# Substitutions in a nanobody against a Sphingobacterium GIY-YIG protein

Target, a GIY-YIG domain-containing protein from Sphingobacterium (possibly one domain of it): MKHSVYIITDSNRAYLEVGYCTDITNRLHEIKNSATILFGKATKLSNIVYIANFQTQNEAKQRQQELQQFTRMQRERIIRMKNPNWLNLVPLTSPIETKKVVVYA

Starting binder, a 122-residue nanobody: QVQLVESGGGSVQAGGSLRLSCAASGSTLSTYLVGWYRQAPGKQRELVAAISFDGTTNYADFVKGRFTISRDNAKNTVYLQMNSLKPEDTAVYYCKAFALFTSSPDEKYSYWGQGTQVTVSS

This is the structural model for those sequences.
């Protein structure tokens, strides 16, 4: 089982929120689906800009607690160290109907 | 662990107003998506209004113009101001919060309150 700690953000980088999950793709689908049900549109919090994976829950929990104590500037620094271009590290390709459309060149 | 407590329900005559509160403890609601739902006897629970972490709102068609959802992050509370109440608004009202993260694998990604009764008499 993979234990992931992530930082999720919006396109304007107004929010840098720390989260934990065991399946980042499924977690993003849950967030998207709840926002669609509640608001009829996609959530603004959709970009994973940091992710760290661990073999044990305790390791992930320790990292999550550490990052939750970080200031915004500290969170930005760890993001830039691994992801200097602020790319979305876990892009969703599923449409609203949940059909996956993958286009490879 | 997050707990949601609704309050502000009660009995009111048609045309009256109530303000429902959904107060959270155990975590802050600043990154939650929060919705108010209602369930009348013998009916399915239905969305009434929702508010996102950035203040964006959505309303069901049947309540547009009469209800207002709002958030006060300082009080860790989401409100539903209900005006011009009608007898068909009679229901148990629930708040639901959808968490963007958890502090353990045993925590749910979403939480329901226990509900507050709203009764509108003609």
């Amino acid at each position: 089982m993979k234990h992931s700690v992530y930082i999720i953000t919006d396109s304007n980088r107004a929010y840098l929120e720390v989260g934990y999950c065991t399946d980042i793709t499924n977690r993003l689908h849950e967030i998207k689906n709840s926002a669609t049900i509640l608001f009829g549109k996609a959530t603004k919090l959709s970009n994973i800009v940091y992710i760290a994976n661990f073999q044990t829950q305790n390791e992930a929990k320790q990292r999550q607690q550490e990052l939750q104590q970080f200031t915004r500037m500290q969170r930005e620094r760890i993001i830039r160290m691994k992801n200097p271009n602020w790319l979305n590290l876990v892009p969703l390709t599923s449409p609203i109907e949940t059909k996956k459309v993958v286009v490879y060149a | 662990q997050v707990q949601l407590v609704e309050s502000g329900g009660g009995s009111v005559q048609a045309g009256g107003s109530l303000r429902l509160s959904c107060a959270a403890s155990g975590s802050t609601l600043s990154t939650y998506l929060v919705g108010w739902y209602r369930q009348a006897p013998g009916k399915q629970r239905e969305l009434v209004a929702a508010i996102s972490f950035d203040g964006t709102t959505n309303y069901a068609d049947f309540v547009k113009g009469r209800f207002t959802i709002s958030r006060d992050n300082a009080k860790n509370t989401v409100y539903l101001q209900m005006n011009s109440l009608k007898p068909e608004d009679t229901a148990v009202y629930y708040c639901k919060a959808f968490a963007l993260f958890t502090s353990s694998p045993d925590e749910k990604y979403s939480y329901w309150g226990q509900g507050t009764q709203v009764t509108v008499s003609s």

The site spanned target strands around Glu17 and Tyr20, helices bearing Arg27, Leu38, Phe39 and Gln68, and loops bearing Tyr15, Lys44 and Leu45. Numbering is sequential along each chain, without an antibody scheme.

All structures and binding outcomes were computed, and none was measured. The starting nanobody had no reliably modelled binding mode. Each step modified the best design so far, and only improvements were carried forward.

## A50V+F101D

Predicted affinity fell with A50V in CDR2 and F101D in CDR3. One enlarged a small side chain, and the other replaced an aromatic ring with a negative charge. Neither parent nor variant could be placed reliably on the target, so contacts offered no explanation.

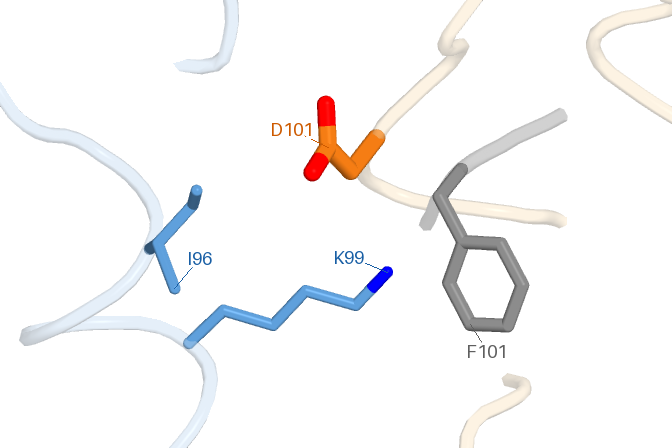
F101D near target Ile96 and Lys99, with the old binder laid onto the new pose; close-ups show old side chains gray, new ones orange and target residues blue. Throughout, dashed lines are the polar contacts of just the one model drawn; the text follows the consensus of the predictions, so the two can differ.

## T102V

T102V in CDR3 improved predicted binding and was kept. The nanobody now had a credible pose, with Val102 lightly touching target Gly19 and Tyr20. Valine has threonine's shape with a methyl in place of the hydroxyl, so this strand may prefer a nonpolar neighbor.

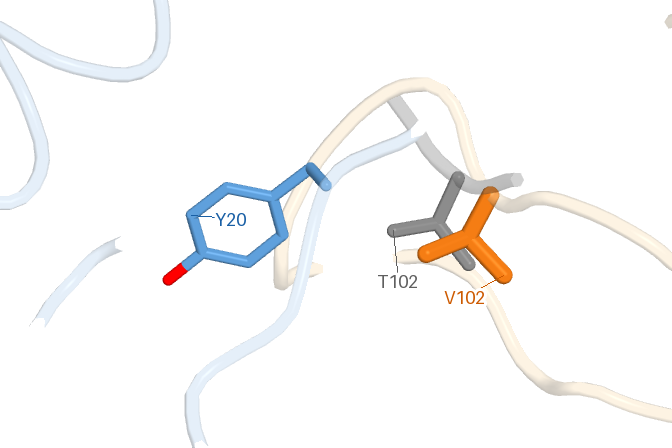
T102V beside target Tyr20.

## I51R+Y109R

With I51R in CDR2 and Y109R in CDR3, predicted affinity dropped sharply. Binder Ile51 had grazed target Phe39, and Tyr109 had rested against target Arg27; the variant had no dependable pose. Arg109 might repel Arg27, while Arg51 might disturb the nanobody's own packing. The two effects could not be separated.

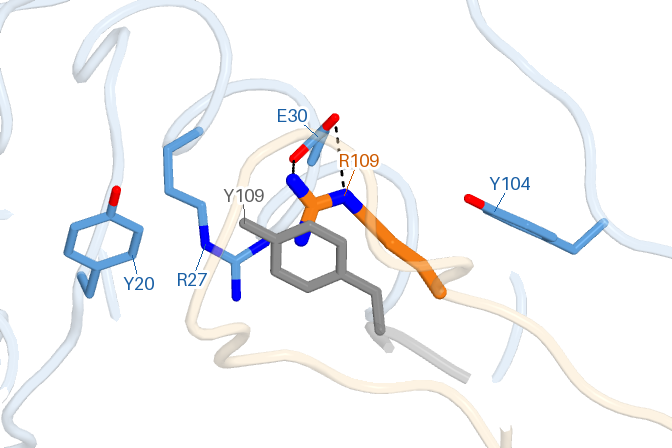
Y109R with target Tyr20, Arg27, Glu30 and Tyr104.

## S103V

The CDR3 substitution S103V underperformed in silico. Binder Ser103 had lain at the edge of target Gln64 and Gln68, and valine left the pose uncertain. A small hydroxyl probably suited these polar amides better than a branched hydrocarbon.

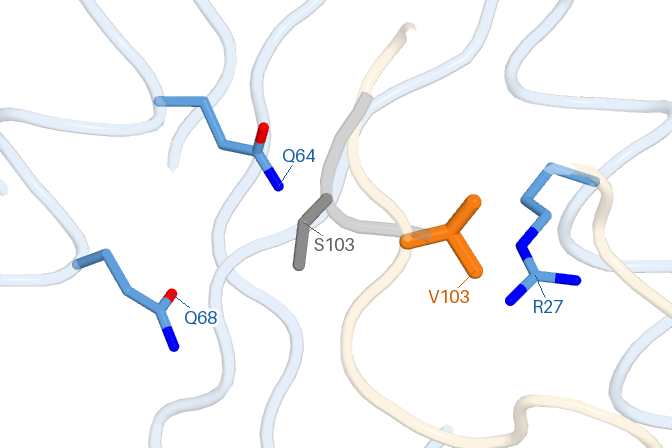
S103V with target Arg27, Gln64 and Gln68.

## T56I

Predicted binding was greatly reduced by T56I in CDR2. Binder Thr56 had made only glancing contact with target Phe39 and Lys41, yet isoleucine left no trustworthy pose. Added bulk or the lost hydroxyl may have mattered, though such light contacts did not explain the size of the drop.

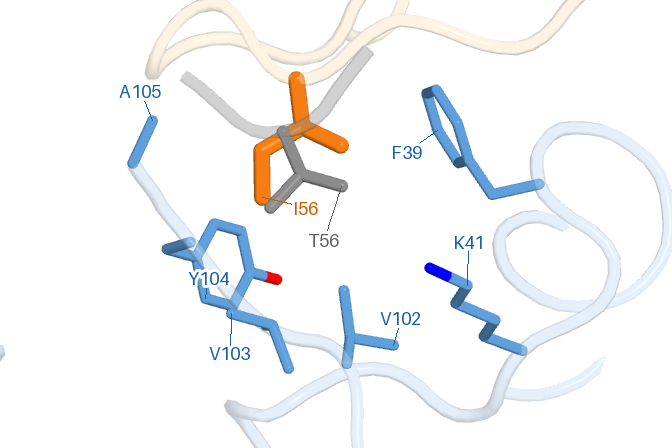
T56I with target Phe39, Lys41 and residues Val102 to Ala105.

## N58L

N58L in CDR2 lowered predicted affinity steeply. Binder Asn58 had hydrogen-bonded to the backbone of target Leu38 while lying against Phe39, and the variant could not be placed with confidence. Leucine is similar in size but cannot form that bond, which suggested a polar anchor was needed beside this hydrophobic patch.

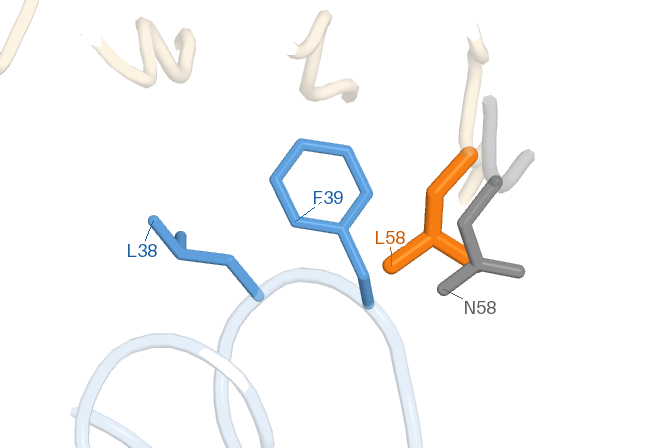
N58L beside target Leu38 and Phe39.

## V102A

Trimming CDR3 with V102A reduced predicted binding. Binder Val102 had brushed target Gly19 and Tyr20, whereas alanine gave no settled pose. Since both threonine and alanine trailed valine, the position seemed to want a nonpolar side chain with some bulk.

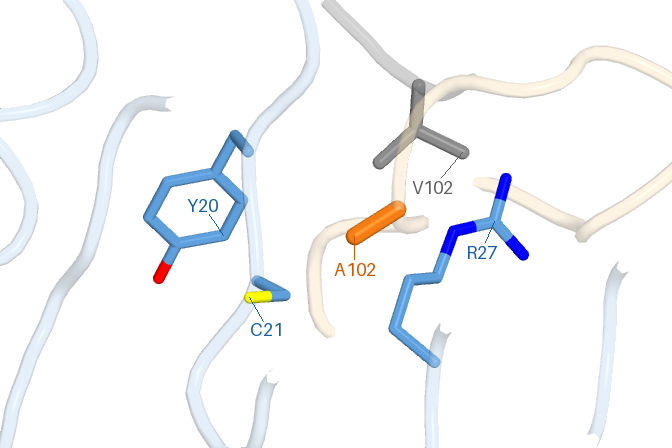
V102A with target Tyr20, Cys21 and Arg27.

## S52G+D54P

The CDR2 pair S52G+D54P underperformed badly in silico. Binder Ser52 had sat against target Phe39, while Asp54 had contacted Tyr15 and formed a salt bridge with Lys44. The variant lacked those side chains and a reliable pose. Glycine loosens a backbone and proline restricts it, so an altered loop shape may also have contributed.

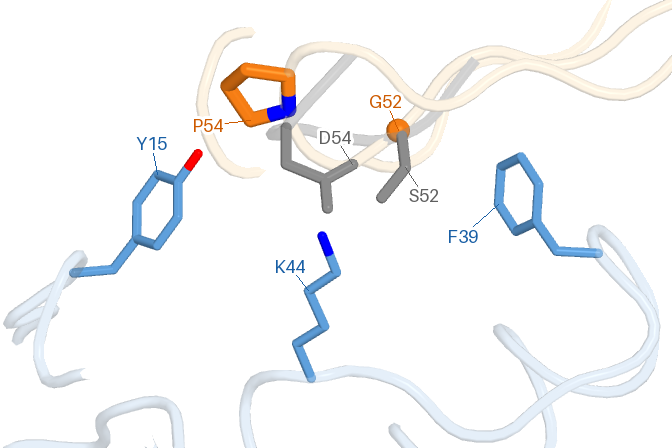
S52G+D54P laid onto the earlier design's pose, with target Tyr15, Phe39 and Lys44.

## T56V

Predicted affinity fell with T56V in CDR2. The light contacts of binder Thr56 with target Phe39 and Lys41 again gave way to an uncertain pose. Valine preserves threonine's size, so the hydroxyl lost in both T56V and T56I was the likelier common cause, with isoleucine's bulk perhaps adding to the cost.

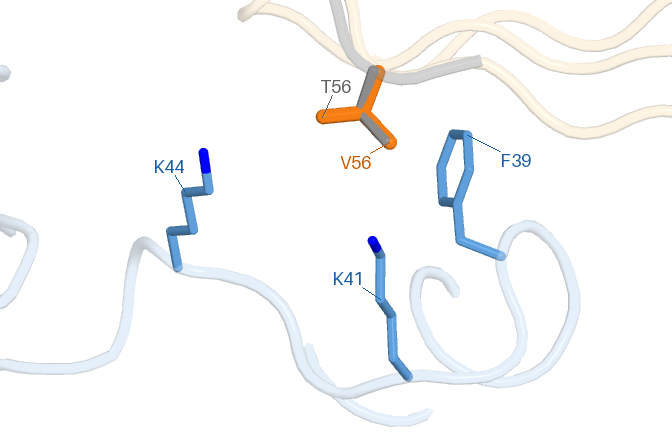
T56V with target Phe39, Lys41 and Lys44.

## F98I+S104H

Predicted affinity rose with F98I+S104H in CDR3, and both were carried forward. Binder Phe98 had lain against target Ile31 and Ser34, whereas Ile98 met Ser34 and Leu38. Ser104 had skimmed target Tyr20, whereas His104 lightly touched Lys61 and Gln64. Binder Phe101 also lost its contact with target Tyr6. The loop may have settled into a better fit, but neither substitution could be credited alone.

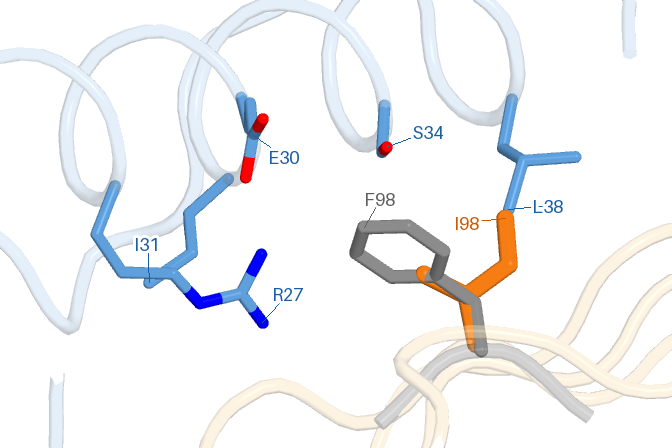
F98I with target Arg27, Glu30, Ile31, Ser34 and Leu38.

## I98K

I98K in CDR3 caused a large loss of predicted affinity. Binder Ile98 had nestled against target Ser34 and Leu38, and lysine yielded no credible pose. Both phenylalanine and isoleucine had been accommodated here, so a charge against this largely nonpolar helix face was probably the difficulty.

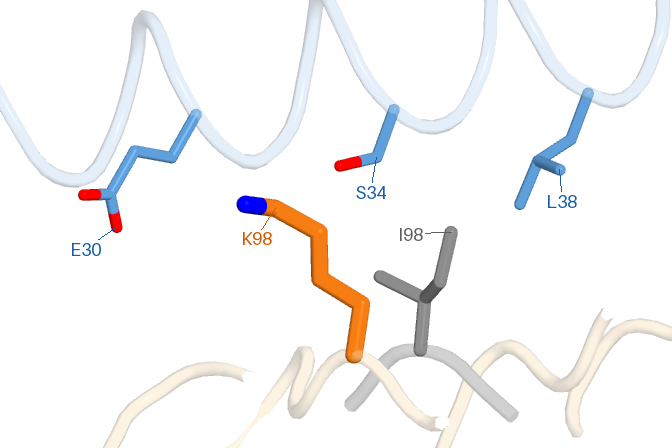
I98K with target Glu30, Ser34 and Leu38.

## T31A+F53I

Combining T31A in CDR1 with F53I in CDR2 strongly reduced predicted binding. Binder Thr31 had just reached target Glu17, and Phe53 had packed against Tyr15 and Leu45. With both side chains smaller, the pose became unreliable. Losing the ring's broad contact was a plausible cause, although this step did not isolate it.

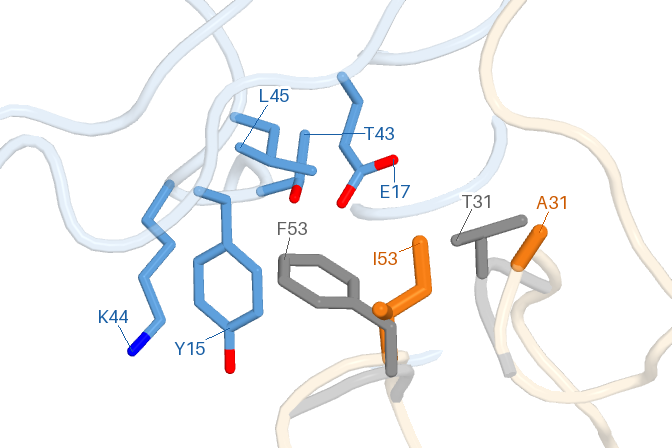
T31A+F53I laid onto the earlier design's pose, with target Tyr15, Glu17, Thr43, Lys44 and Leu45.

## S103I

Predicted affinity fell a long way with S103I in CDR3. In the best design so far, binder Ser103 hydrogen-bonded to target Gln68. Isoleucine could not supply that bond, and no convincing pose remained. As with valine, a larger nonpolar group seemed poorly matched to the glutamine.

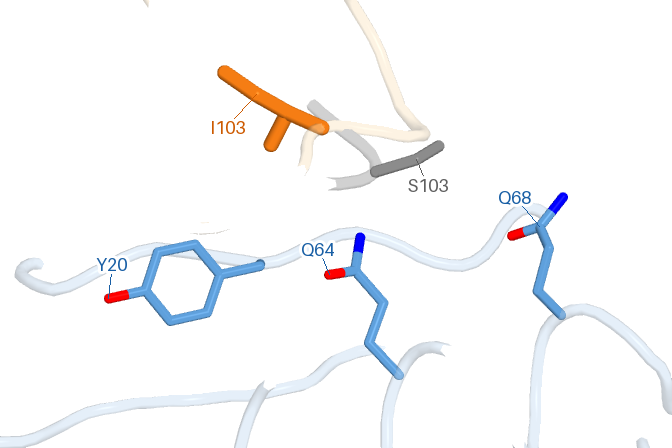
S103I with target Tyr20, Gln64 and Gln68.

## I51F+S103R

I51F in CDR2 together with S103R in CDR3 underperformed by a wide margin in silico. Binder Ile51 had grazed target Phe39 and Ser103 had bonded to Gln68; the variant's placement was uncertain. Arginine can donate hydrogen bonds but may have been too long here, and the larger ring at 51 could equally have been responsible.

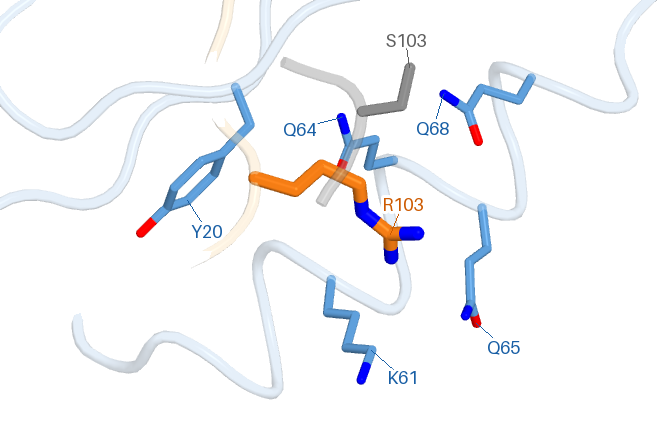
S103R laid onto the earlier design's pose, with target Tyr20, Lys61, Gln64, Gln65 and Gln68.

## T31F

T31F in CDR1 raised predicted affinity substantially and joined the best design so far. Where binder Thr31 had only just reached target Glu17, Phe31 packed against Tyr15, Glu17 and Leu45. The ring probably covered hydrophobic surface that threonine was too short to reach.

The gain came despite three losses elsewhere: the contacts of binder Leu33 with target Ser34 and of binder Ile98 with target Leu38, and a backbone hydrogen bond from binder Leu100 to target Arg27.

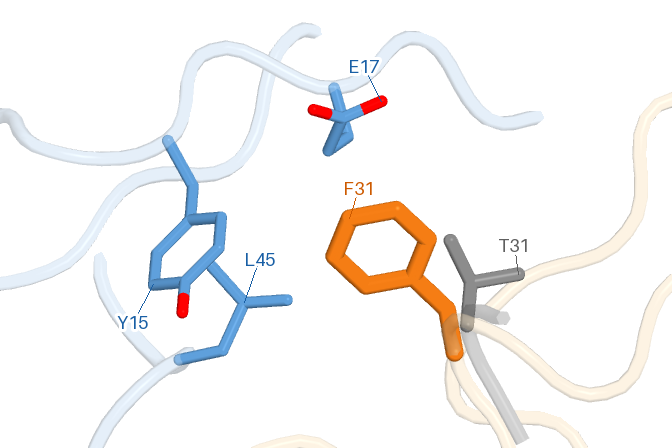
T31F with target Tyr15, Glu17 and Leu45.

## L33V

Predicted binding was much reduced by L33V in CDR1. Binder Leu33 had fitted against target Ala35, Leu38 and Phe39, and valine left the pose in doubt. Valine is also hydrophobic but is shorter and branches closer to the backbone, so reach and shape probably mattered.

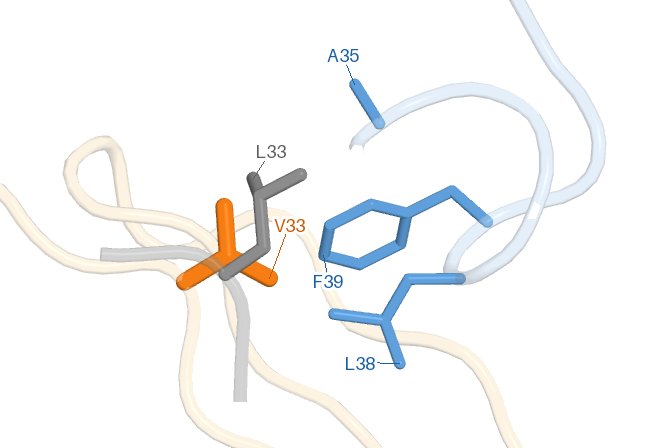
L33V with target Ala35, Leu38 and Phe39.

## N58K+Y109G

N58K in CDR2 plus Y109G in CDR3 brought a steep fall in predicted affinity. Binder Lys58 still lay against target Phe39 but lost asparagine's packing and backbone hydrogen bond with Leu38. Gly109 scarcely touched target Arg27, which tyrosine had covered, and binder Asp54 lost its packing against target Lys44. The missing hydrogen bond echoed N58L, though either substitution could have driven the decline.

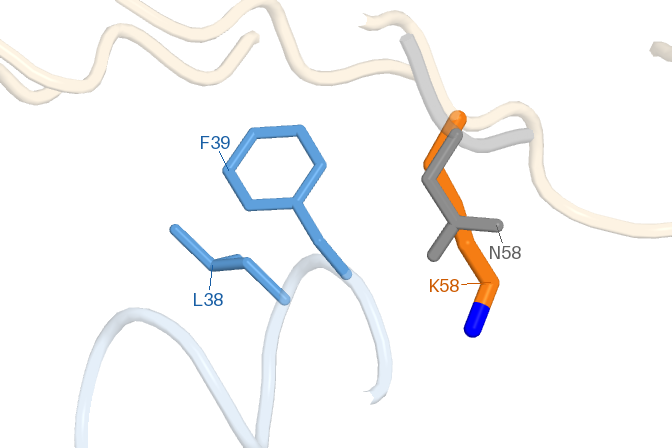
N58K beside target Leu38 and Phe39.

## F53H+Y109F

The variant with F53H in CDR2 and Y109F in CDR3 underperformed in silico. Binder Phe53 had packed against target Tyr15, Lys44 and Leu45, but His53 only brushed Thr43 and Leu45. Neighboring Asp54 lost both its packing and its salt bridge with Lys44.

Binder Phe109 retained the contact with target Arg27. New contacts of binder Leu100 with target Thr43, and of binder Phe101 with target Tyr6 and Ile8, did not make up the difference. The pattern pointed toward the smaller, more polar ring at 53, without proving it.

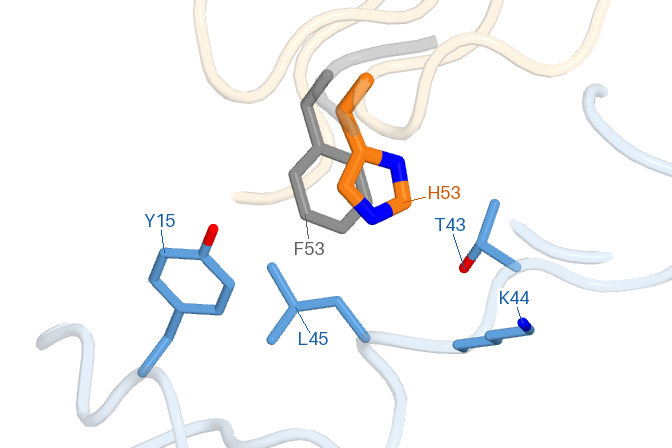
F53H with target Tyr15, Thr43, Lys44 and Leu45.

## D54S

D54S in CDR2 cut predicted affinity heavily. Binder Asp54 had lain against target Lys44 and formed a salt bridge with it, while serine gave no dependable pose. Serine is polar but shorter and neutral, so the charge pair was probably important, consistent with the earlier D54P variant.

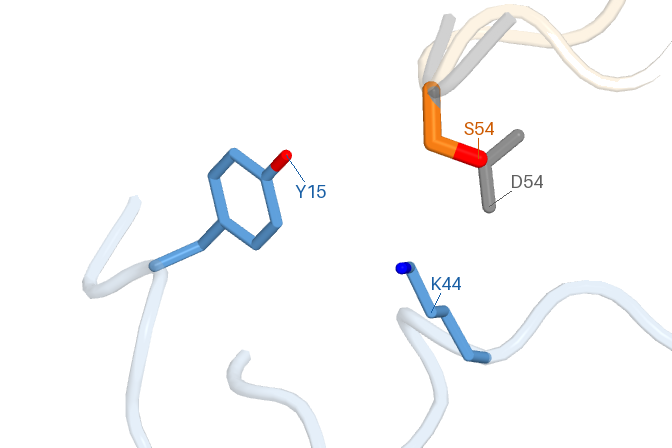
D54S laid onto the earlier design's pose, with target Tyr15 and Lys44.

## The resulting design and the target's preferences

The best design overall carried T31F+F98I+T102V+S104H: QVQLVESGGGSVQAGGSLRLSCAASGSTLSFYLVGWYRQAPGKQRELVAAISFDGTTNYADFVKGRFTISRDNAKNTVYLQMNSLKPEDTAVYYCKAIALFVSHPDEKYSYWGQGTQVTVSS

It far outperformed the starting nanobody in silico, and its interface was modelled with confidence.

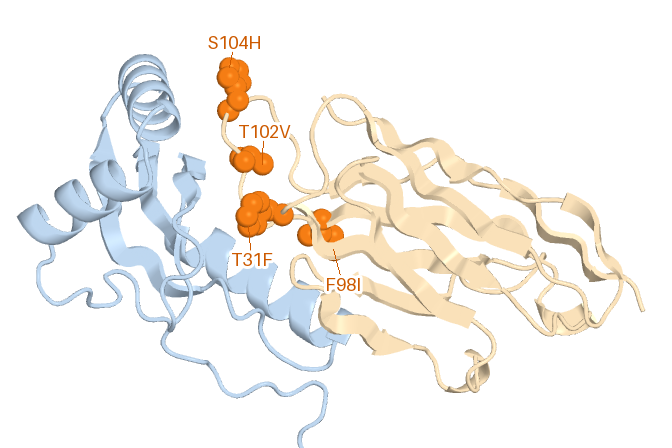
The whole final complex, with the target pale blue, the binder pale orange and side chains that differ from the start as orange spheres.

The predictions favored hydrophobic cover on two target patches. At Tyr15, Glu17 and Leu45, binder Phe31 gave the clearest single gain, with the rings of Phe53 and Phe101 sharing Leu45. At Leu38 and Phe39, binder Leu33 needed its full length, and framework Leu47 and CDR2 Ala50 and Ser52 added contacts. Flanking these patches, the predictions favored two polar anchors: binder Asn58, hydrogen-bonded to the target Leu38 backbone, and an acidic Asp54 opposite target Lys44.

In CDR3, they favored an uncharged hydrophobic residue at 98 against target Ser34, and valine at 102, whose backbone hydrogen-bonded to that of target Tyr20. Binder Pro105 rested against target Tyr20, Gln57 and Lys61. Target Arg27 met the Ala99 backbone and the Tyr109 ring, though position 109 was never changed alone. Small hydroxyl side chains were preferred at binder 56 and 103, even though neither was among the main final contacts.

The predictions argued against hydrophobic replacements at binder 56, 58 and 103, lysine at 98, shortening Leu33 or Val102, and removing the charge at 54. On weaker evidence from paired substitutions, they also favored leaving Ile51, Phe53 and Tyr109 in place.